# Substitutions in a minibinder against a DUF5611 protein

The binder covers a patch of an archaeal DUF5611 domain-containing protein where helices, strands and a loop meet, mixing hydrophobic side chains with polar and charged ones. It is a minibinder of 64 residues with three helices. All structures and binding effects described here are computed; none is measured.

Target sequence: MRNYEVKRGHGKTLEKGGLRKRLAEVFDGVSDKGDWHVASYGALQQVTVRMVSKTEIELDSQLDTTASLEVATDTHKRFNKFLEIVTGFTAKQRNTRAKAKAKAEAKAAAAQENGD

Starting binder sequence: NKRKELRKVAKLAFSILEFVAETSGISFDEYMKLAKKLYRRMKNFDDPDEFLKFFRNFIRRIAQ

In silico complex, binder last:
Amino acid sequence: MRNYEVKRGHGKTLEKGGLRKRLAEVFDGVSDKGDWHVASYGALQQVTVRMVSKTEIELDSQLDTTASLEVATDTHKRFNKFLEIVTGFTAKQRNTRAKAKAKAEAKAAAAQENGD
Amino acid sequence: NKRKELRKVAKLAFSILEFVAETSGISFDEYMKLAKKLYRRMKNFDDPDEFLKFFRNFIRRIAQ
Repeated sequence: MRNYEVKRGHGKTLEKGGLRKRLAEVFDGVSDKGDWHVASYGALQQVTVRMVSKTEIELDSQLDTTASLEVATDTHKRFNKFLEIVTGFTAKQRNTRAKAKAKAEAKAAAAQENGD
Repeated sequence: NKRKELRKVAKLAFSILEFVAETSGISFDEYMKLAKKLYRRMKNFDDPDEFLKFFRNFIRRIAQ
């Protein structure tokens, strides 16, 4: 289970079935389980996603690690395409932001440890 | 051509490691440590098939 930040102003595209529509455009076999939208593609045996807020989605996935390198690589590209469409961030942008967040959290933890 | 094939397999393996780490909820810091470890181990292989066997076990432990 992982949460993804949605770019400010982009969340409007996901409301009123927008998230489900994007899932159906990128993946196969879209269905619903309550608030969750469920799909599959390639090495992703299951992808389950919901909108948490205008700025956050929650996604769970089950990856078949026994798939061929070709299938897994194609699946990875499609997964990143989906996330870019729904979040407004590329995989590179998400990685850069994750690295910066981890660095900021480490700095904040060190500052708390020192008191002042 | 073994070295060329090893480079191709290794490039795909790094892409898949990134994907597995993301789908397994591994932190960015832990992903970077795993990527560094994979890079160090890759240098010890001449045969792409032996590297692939190693890589499959490497990934299995992460995805558990």

Each mutant is made from, and compared with, the best design so far, called the incumbent. Substitutions are always in the binder.

## 1. F19→W, D29→L

In the binder's first helix, F19 lies against target L44, L63, T75, H76 and F79; in its second, D29 grazes target A102. Should the mutant with F19→W and D29→L bind worse than the starting design?

Yes, it is predicted to bind worse. W19 keeps those partners and adds target A72, and L29 rests on A102. Binder T23 and F28 gain contacts, but L12 loses target T73, while S15 and E18 lose some contact with target H76. The larger ring may crowd the first helix, although its effect is not isolated.

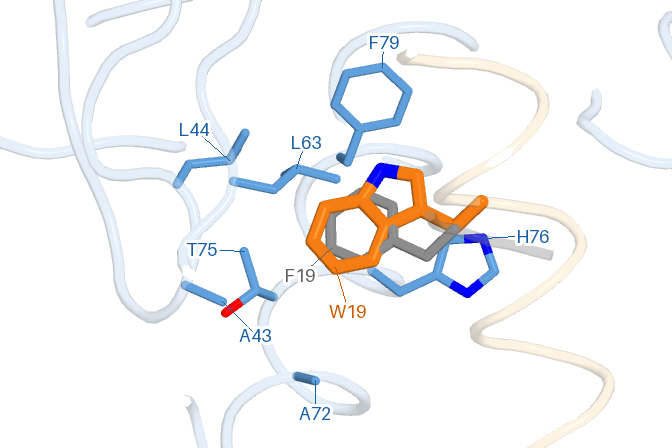
F19→W beside target L44, L63, H76 and F79, with the old side chain gray, the new one orange and target residues blue. In every panel, a dashed line is a polar contact in that particular model; the text follows the consensus of the predictions, so the two can differ.

## 2. V9→I, I16→Y, E18→S

Binder V9 skims target L69, I16 rests on L69 and A72, and E18 touches H76 and hydrogen-bonds to N95. Are V9→I, I16→Y and E18→S together deleterious?

Yes, they are predicted to be deleterious. I9 remains peripheral and Y16 adds target L63, but S18 loses N95 and hardly reaches H76. Binder R56 also loses its bond to target A67. The lost polar contacts may outweigh the added packing.

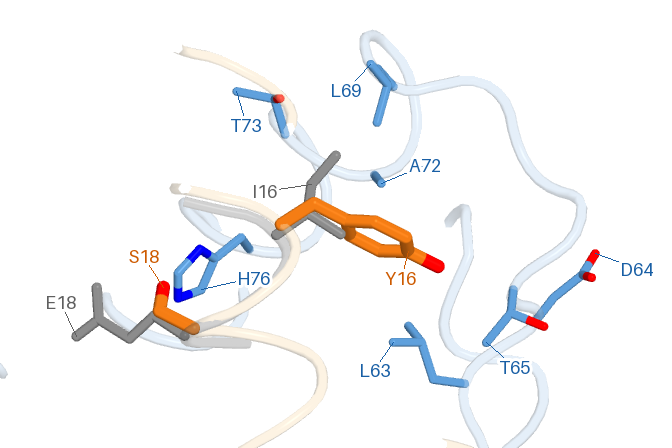
I16→Y and E18→S near target L63, L69, A72 and H76.

## 3. E18→D, F19→Y, R56→W

Binder E18 reaches target H76 and N95, F19 fills the hollow around L63 and F79, and R56, in the third helix, hydrogen-bonds to the target's loop backbone at T65 and A67. With E18→D, F19→Y and R56→W, is binding stronger or weaker?

Much weaker, by prediction. The mutant cannot be placed reliably, so its contacts are unknown. A shorter acid, a hydroxyl in a largely hydrophobic hollow and the loss of arginine's reach could each contribute.

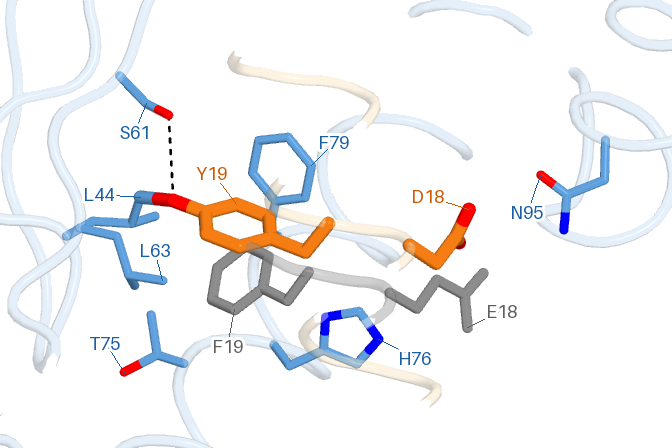
F19→Y and E18→D near target L63, H76, F79 and N95.

## 4. V9→W, F19→S, F28→L

Binder V9 lies at the edge of target L69, F19 occupies the hollow, and F28 leans on target N95, A98 and K99. What consequence do V9→W, F19→S and F28→L have?

Predicted binding becomes far weaker, and no dependable complex emerges. Small, polar serine probably leaves the hollow unfilled, though the other substitutions may share the blame.

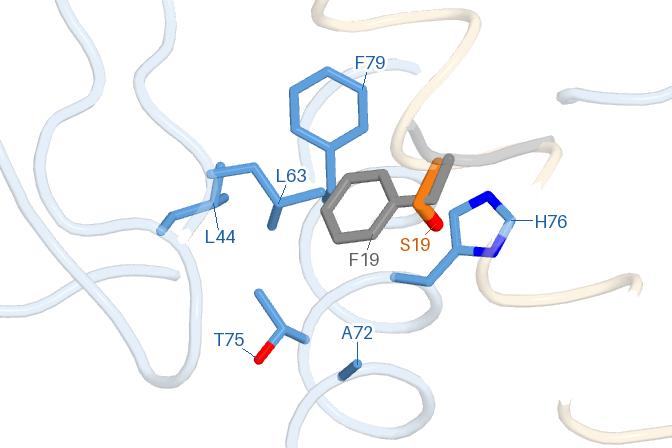
F19→S, with the mutant laid onto the earlier design's pose, among target L44, L63, H76 and F79.

## 5. E22→F, F28→D

Binder E22 forms a salt bridge with target R2, hydrogen-bonds to Y4 and touches F79, while F28 lies along target N95, A98 and K99. Are E22→F and F28→D favourable or unfavourable?

Strongly unfavourable in the prediction, which leaves the binder's position uncertain. Phenylalanine cannot pair with arginine as glutamate does, and aspartate lacks a broad packing face. Giving up both interactions at once may be too costly.

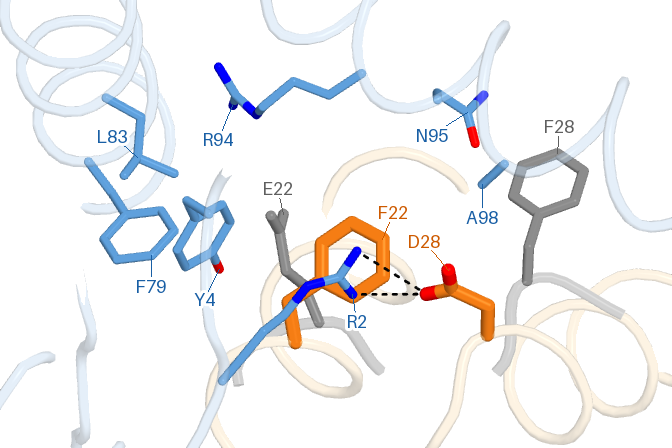
E22→F and F28→D near target R2, Y4, F79, N95 and A98.

## 6. S15→T, F19→L, I59→L

Binder S15 hydrogen-bonds to target H76, F19 sits in the hollow, and I59 rests against target T65. Do S15→T, F19→L and I59→L improve affinity?

No, predicted affinity drops sharply, with no trustworthy arrangement to inspect. Each substitution preserves general character while changing shape, so poor fit is plausible, but it cannot be pinned on any one of them.

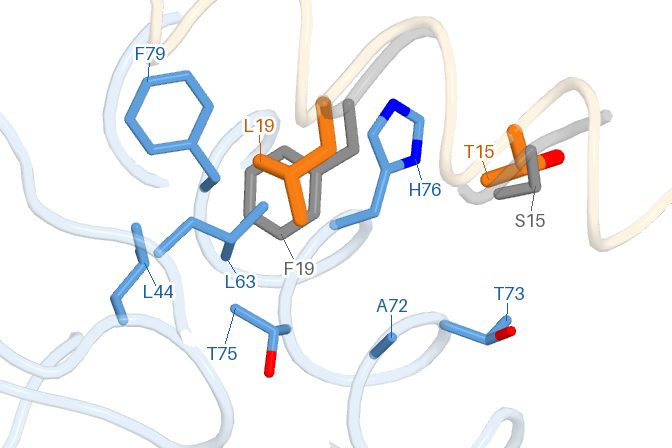
F19→L and S15→T near target L63, T73, H76 and F79.

## 7. K8→R, F19→L, L52→E

Binder K8 has no lasting target contact, F19 occupies the hollow, and L52 touches target L69. Should the mutant with K8→R, F19→L and L52→E bind worse than the incumbent?

No, it is predicted to bind better, and it becomes the incumbent with all three substitutions. R8 forms a salt bridge with target E70, which binder L12 now also touches. L19 keeps the old partners except target L44, and E52 still meets L69. The new charge pair is a plausible source of the gain. Leucine can evidently serve at 19, which suggests that mutant 6 suffers from its other substitutions or their combination.

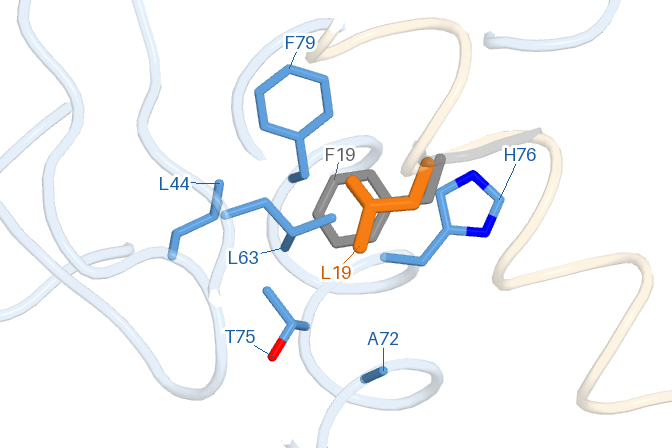
F19→L among target L44, L63, T75, H76 and F79.

## 8. R8→E, L12→D, E22→R

Binder R8 pairs with target E70, L12 covers target L69, E70 and T73, and E22 pairs with target R2. Are R8→E, L12→D and E22→R deleterious?

Yes, severely so in the prediction, and the complex is unresolved. Both salt bridges would turn into encounters between like charges, and D12 would add another acid near target E70. Repulsion is a likely explanation.

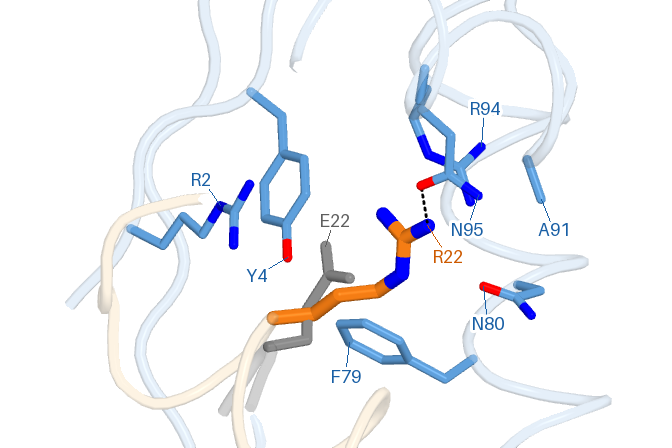
E22→R near target R2, Y4, F79 and R94.

## 9. L19→T, E22→Q, D29→F

Binder L19 contacts target L63, T75, H76 and F79; E22 engages R2, Y4 and F79; D29 only brushes A102. Which word fits binding after L19→T, E22→Q and D29→F: stronger or weaker?

Weaker, by a large predicted margin, with no reliable placement. Threonine probably fills the hollow poorly, while glutamine gives up the charge that complements target R2.

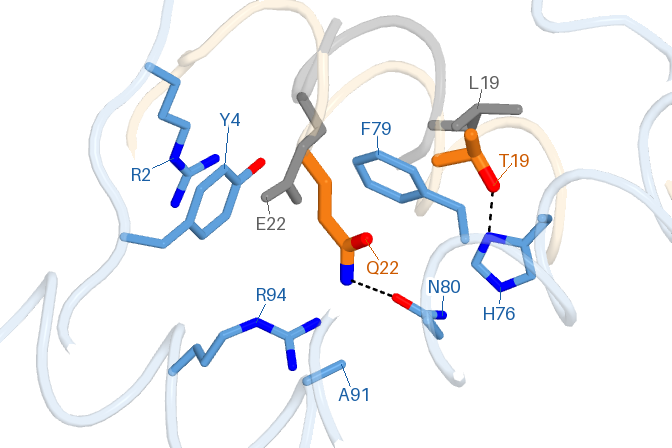
E22→Q and L19→T near target R2, Y4, H76 and F79.

## 10. S15→I, I16→V, T23→V

Binder S15 hydrogen-bonds to target H76, I16 meets L69 and A72, and T23 touches L63. What do S15→I, I16→V and T23→V do to binding?

Predicted binding becomes stronger, and all three are carried forward. I15 lies against target T73 and H76, V16 keeps L69 and A72, and V23 shifts to S61. Binder L19 loses its packing against target F79, as does E22 against R2, though that salt bridge survives. Nonpolar contact at 15 may be worth more than serine's hydrogen bonds, for which water competes, but the valines could also contribute.

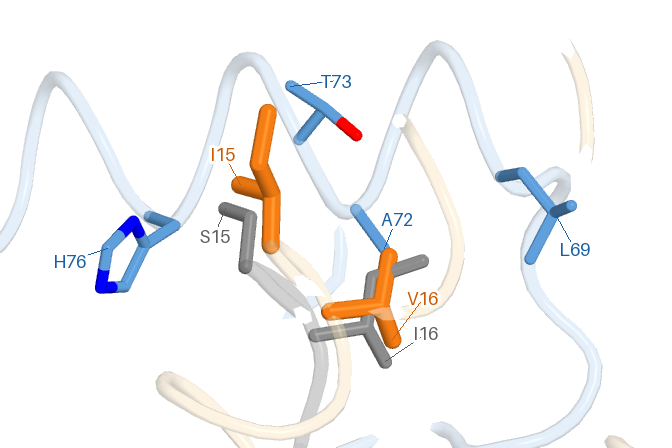
I16→V and S15→I beside target L69, A72, T73 and H76.

## 11. L12→Q, F55→L

Binder L12 spans target L69, E70 and T73, and binder F55 also presses on L69. Are L12→Q and F55→L favourable or unfavourable?

They are predicted to be very unfavourable. Both new residues still touch target L69, but Q12 loses E70 and T73. Polar glutamine probably covers this helical surface less well than leucine, and the smaller side chain at 55 may add to the cost.

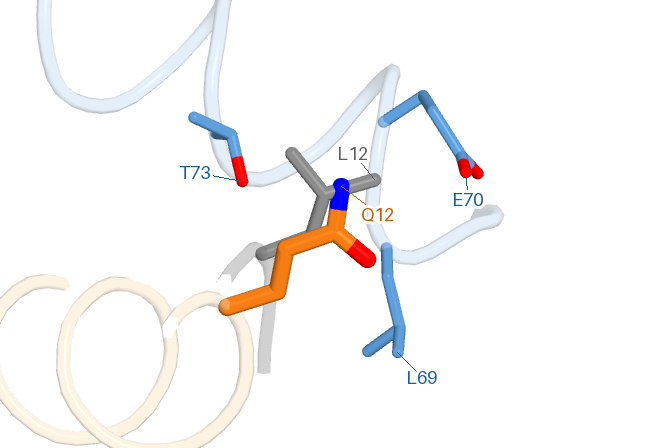
L12→Q beside target L69, E70 and T73.

## 12. E18→S, E22→S, R56→M

Binder E18 now hydrogen-bonds to target H76, E22 engages R2, Y4 and F79, and R56 holds the backbone of T65 and A67. Does affinity improve with E18→S, E22→S and R56→M?

No, computed affinity falls steeply, and no convincing binding arrangement appears. The serines lack glutamate's reach and charge, and methionine's side chain cannot donate hydrogen bonds, so several polar attachments probably vanish together.

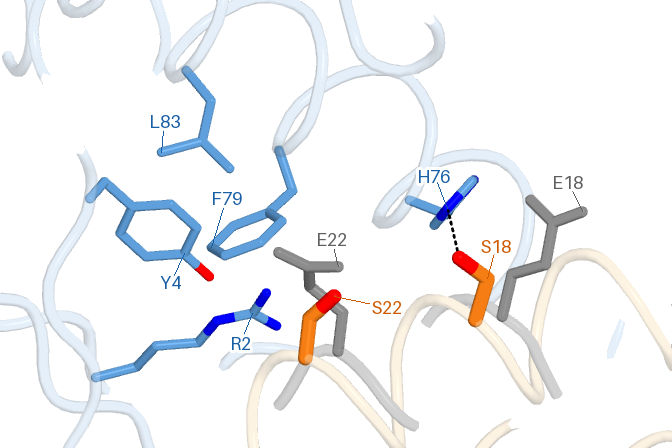
E22→S and E18→S near target R2, Y4, H76 and F79.

## 13. L12→Y, I15→Q, L19→Q

Binder L12, I15 and L19 form a hydrophobic stripe that runs from target L69 and E70 past T73 to L63, T75 and H76. Should L12→Y, I15→Q and L19→Q give worse binding than the incumbent's?

Yes, far worse by prediction, with the contacts left undetermined. Burying the glutamine amides without suitable partners would be costly, and tyrosine may fit poorly at 12.

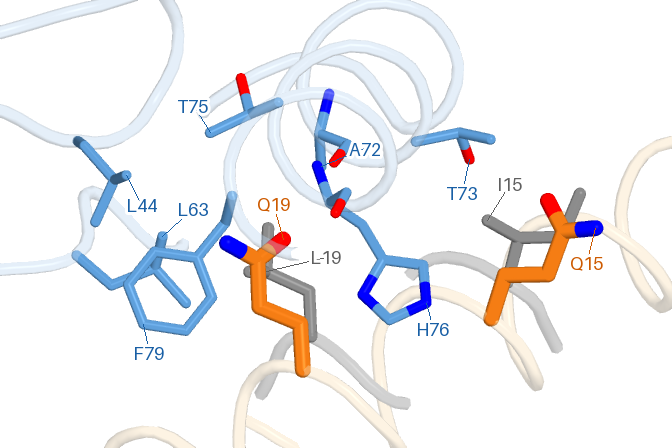
L19→Q and I15→Q near target L63, T73, T75 and H76.

## 14. I26→K, R56→K

I26, in a binder loop, scarcely reaches target R2, while R56 bonds to the backbone of target T65 and A67. Are I26→K and R56→K deleterious?

No, they are predicted to be advantageous, and both enter the incumbent. K26 stays marginal, K56 bonds to the backbone of target T66 and A67, and binder L19 regains target F79. Lysine may suit the target loop's geometry better, although an effect of the added charge at 26 cannot be excluded.

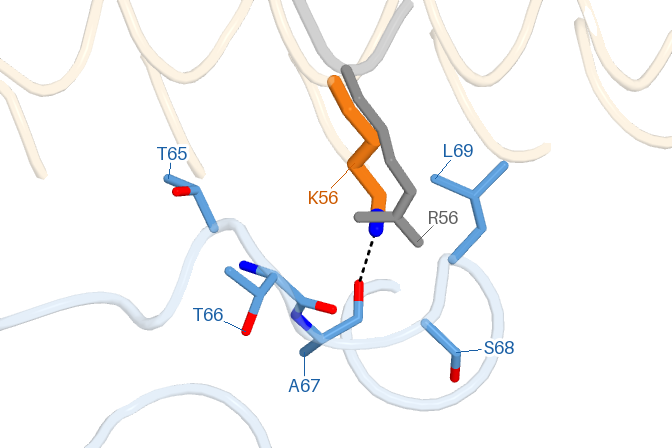
R56→K beside target T65, T66 and A67.

## 15. V9→T, E50→D, I59→L

Binder V9 brushes target L69, E50 has no persistent partner on the target, and I59 rests on target T65. After V9→T, E50→D and I59→L, is binding stronger or weaker?

It is predicted to be much weaker. T9 and D50 remain peripheral, L59 loses target T65, and binder K56 loses its bond to T66. Isoleucine's branching may help seat the third helix, which would also fit mutant 6. Neither mutant isolates I59→L, however, and these modest contact changes do not fully explain so large a drop.

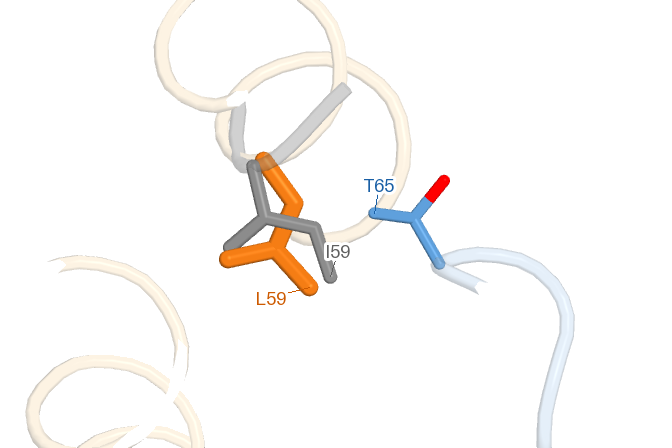
I59→L beside target T65.

## 16. N1→S, V20→A, E22→L

Binder N1 makes no stable target contact, V20 touches target L63, and E22 bonds to R2 and Y4 while resting on F79. What consequence do N1→S, V20→A and E22→L have?

Essentially none: predicted binding is about unchanged, and the incumbent stays. A20 hardly reaches target L63, L22 keeps only F79, and binder K56 loses T66, but binder V23 gains target Q62 and L63. Nonpolar packing may offset the losses. The salt bridge at 22 thus looks dispensable in this setting.

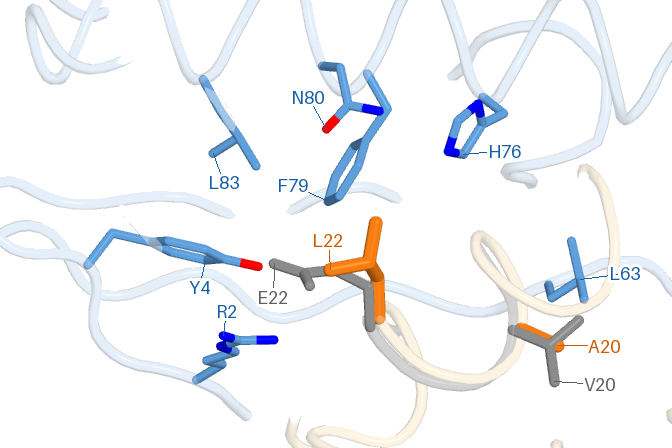
E22→L and V20→A near target R2, Y4, L63 and F79.

## 17. R8→Y, E22→S, F28→Y

Binder R8 pairs with target E70, E22 engages R2, Y4 and F79, and F28 lies on N95 and K99. Are R8→Y, E22→S and F28→Y favourable or unfavourable?

Unfavourable, according to the prediction. Y8 only grazes target E70, S22 retains just a backbone hydrogen bond with R2, and Y28 keeps the old partners. The likely cost is the loss of both salt bridges, with serine, unlike leucine, offering no packing against target F79.

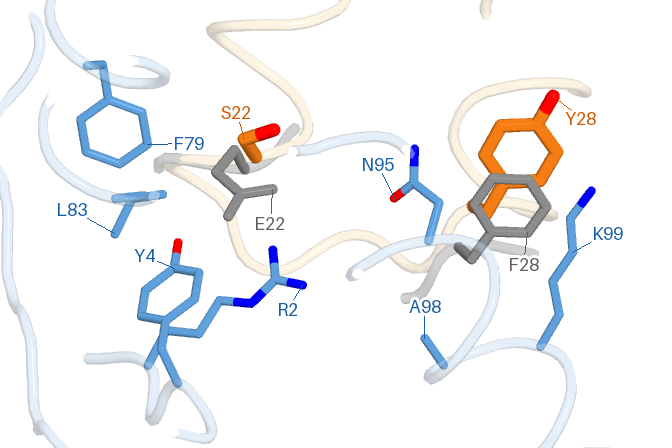
E22→S and F28→Y near target R2, Y4, F79, N95 and K99.

## The best design and what the target wants

Mutant 14 is the best overall and is predicted to bind far better than the start. It carries K8→R, S15→I, I16→V, F19→L, T23→V, I26→K, L52→E and R56→K.

Final binder sequence: NKRKELRRVAKLAFIVLELVAEVSGKSFDEYMKLAKKLYRRMKNFDDPDEFEKFFKNFIRRIAQ

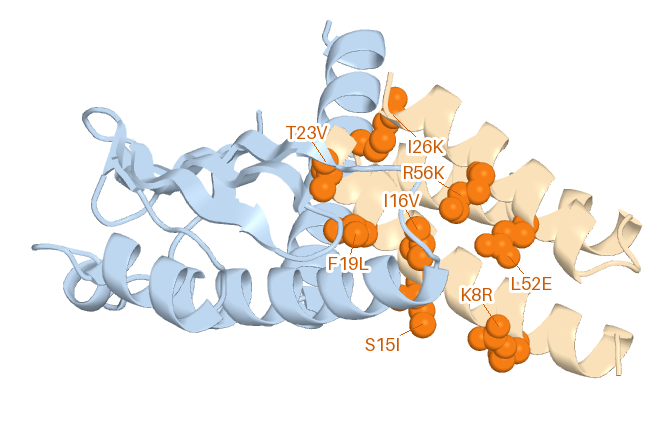
The final complex, with the target pale blue, the binder pale orange and side chains that differ from the start as orange spheres.

The predictions favour a stripe of medium-sized aliphatic side chains on the binder's first helix. L12, I15 and V16 cover the target helix from L69 to H76, L19 enters the hollow by target L63 and F79, and V20 and V23 meet the adjoining strand. Binder F28 and F55 extend the packing to target N95 and K99, and to L69, respectively.

Around this core, they favour arginine at 8 facing target E70, glutamate at 18 reaching H76, lysine at 56 bonding to the loop backbone, and isoleucine at 59 against T65. Position 22 suits glutamate facing target R2 and Y4, though leucine is tolerated in one combination.

The predictions argue against polar residues at 12 and 19, rings larger than phenylalanine at 19, like charges opposite target E70 and R2, and serine at 18 or 22. Because every mutant combines substitutions, each of these preferences remains an inference.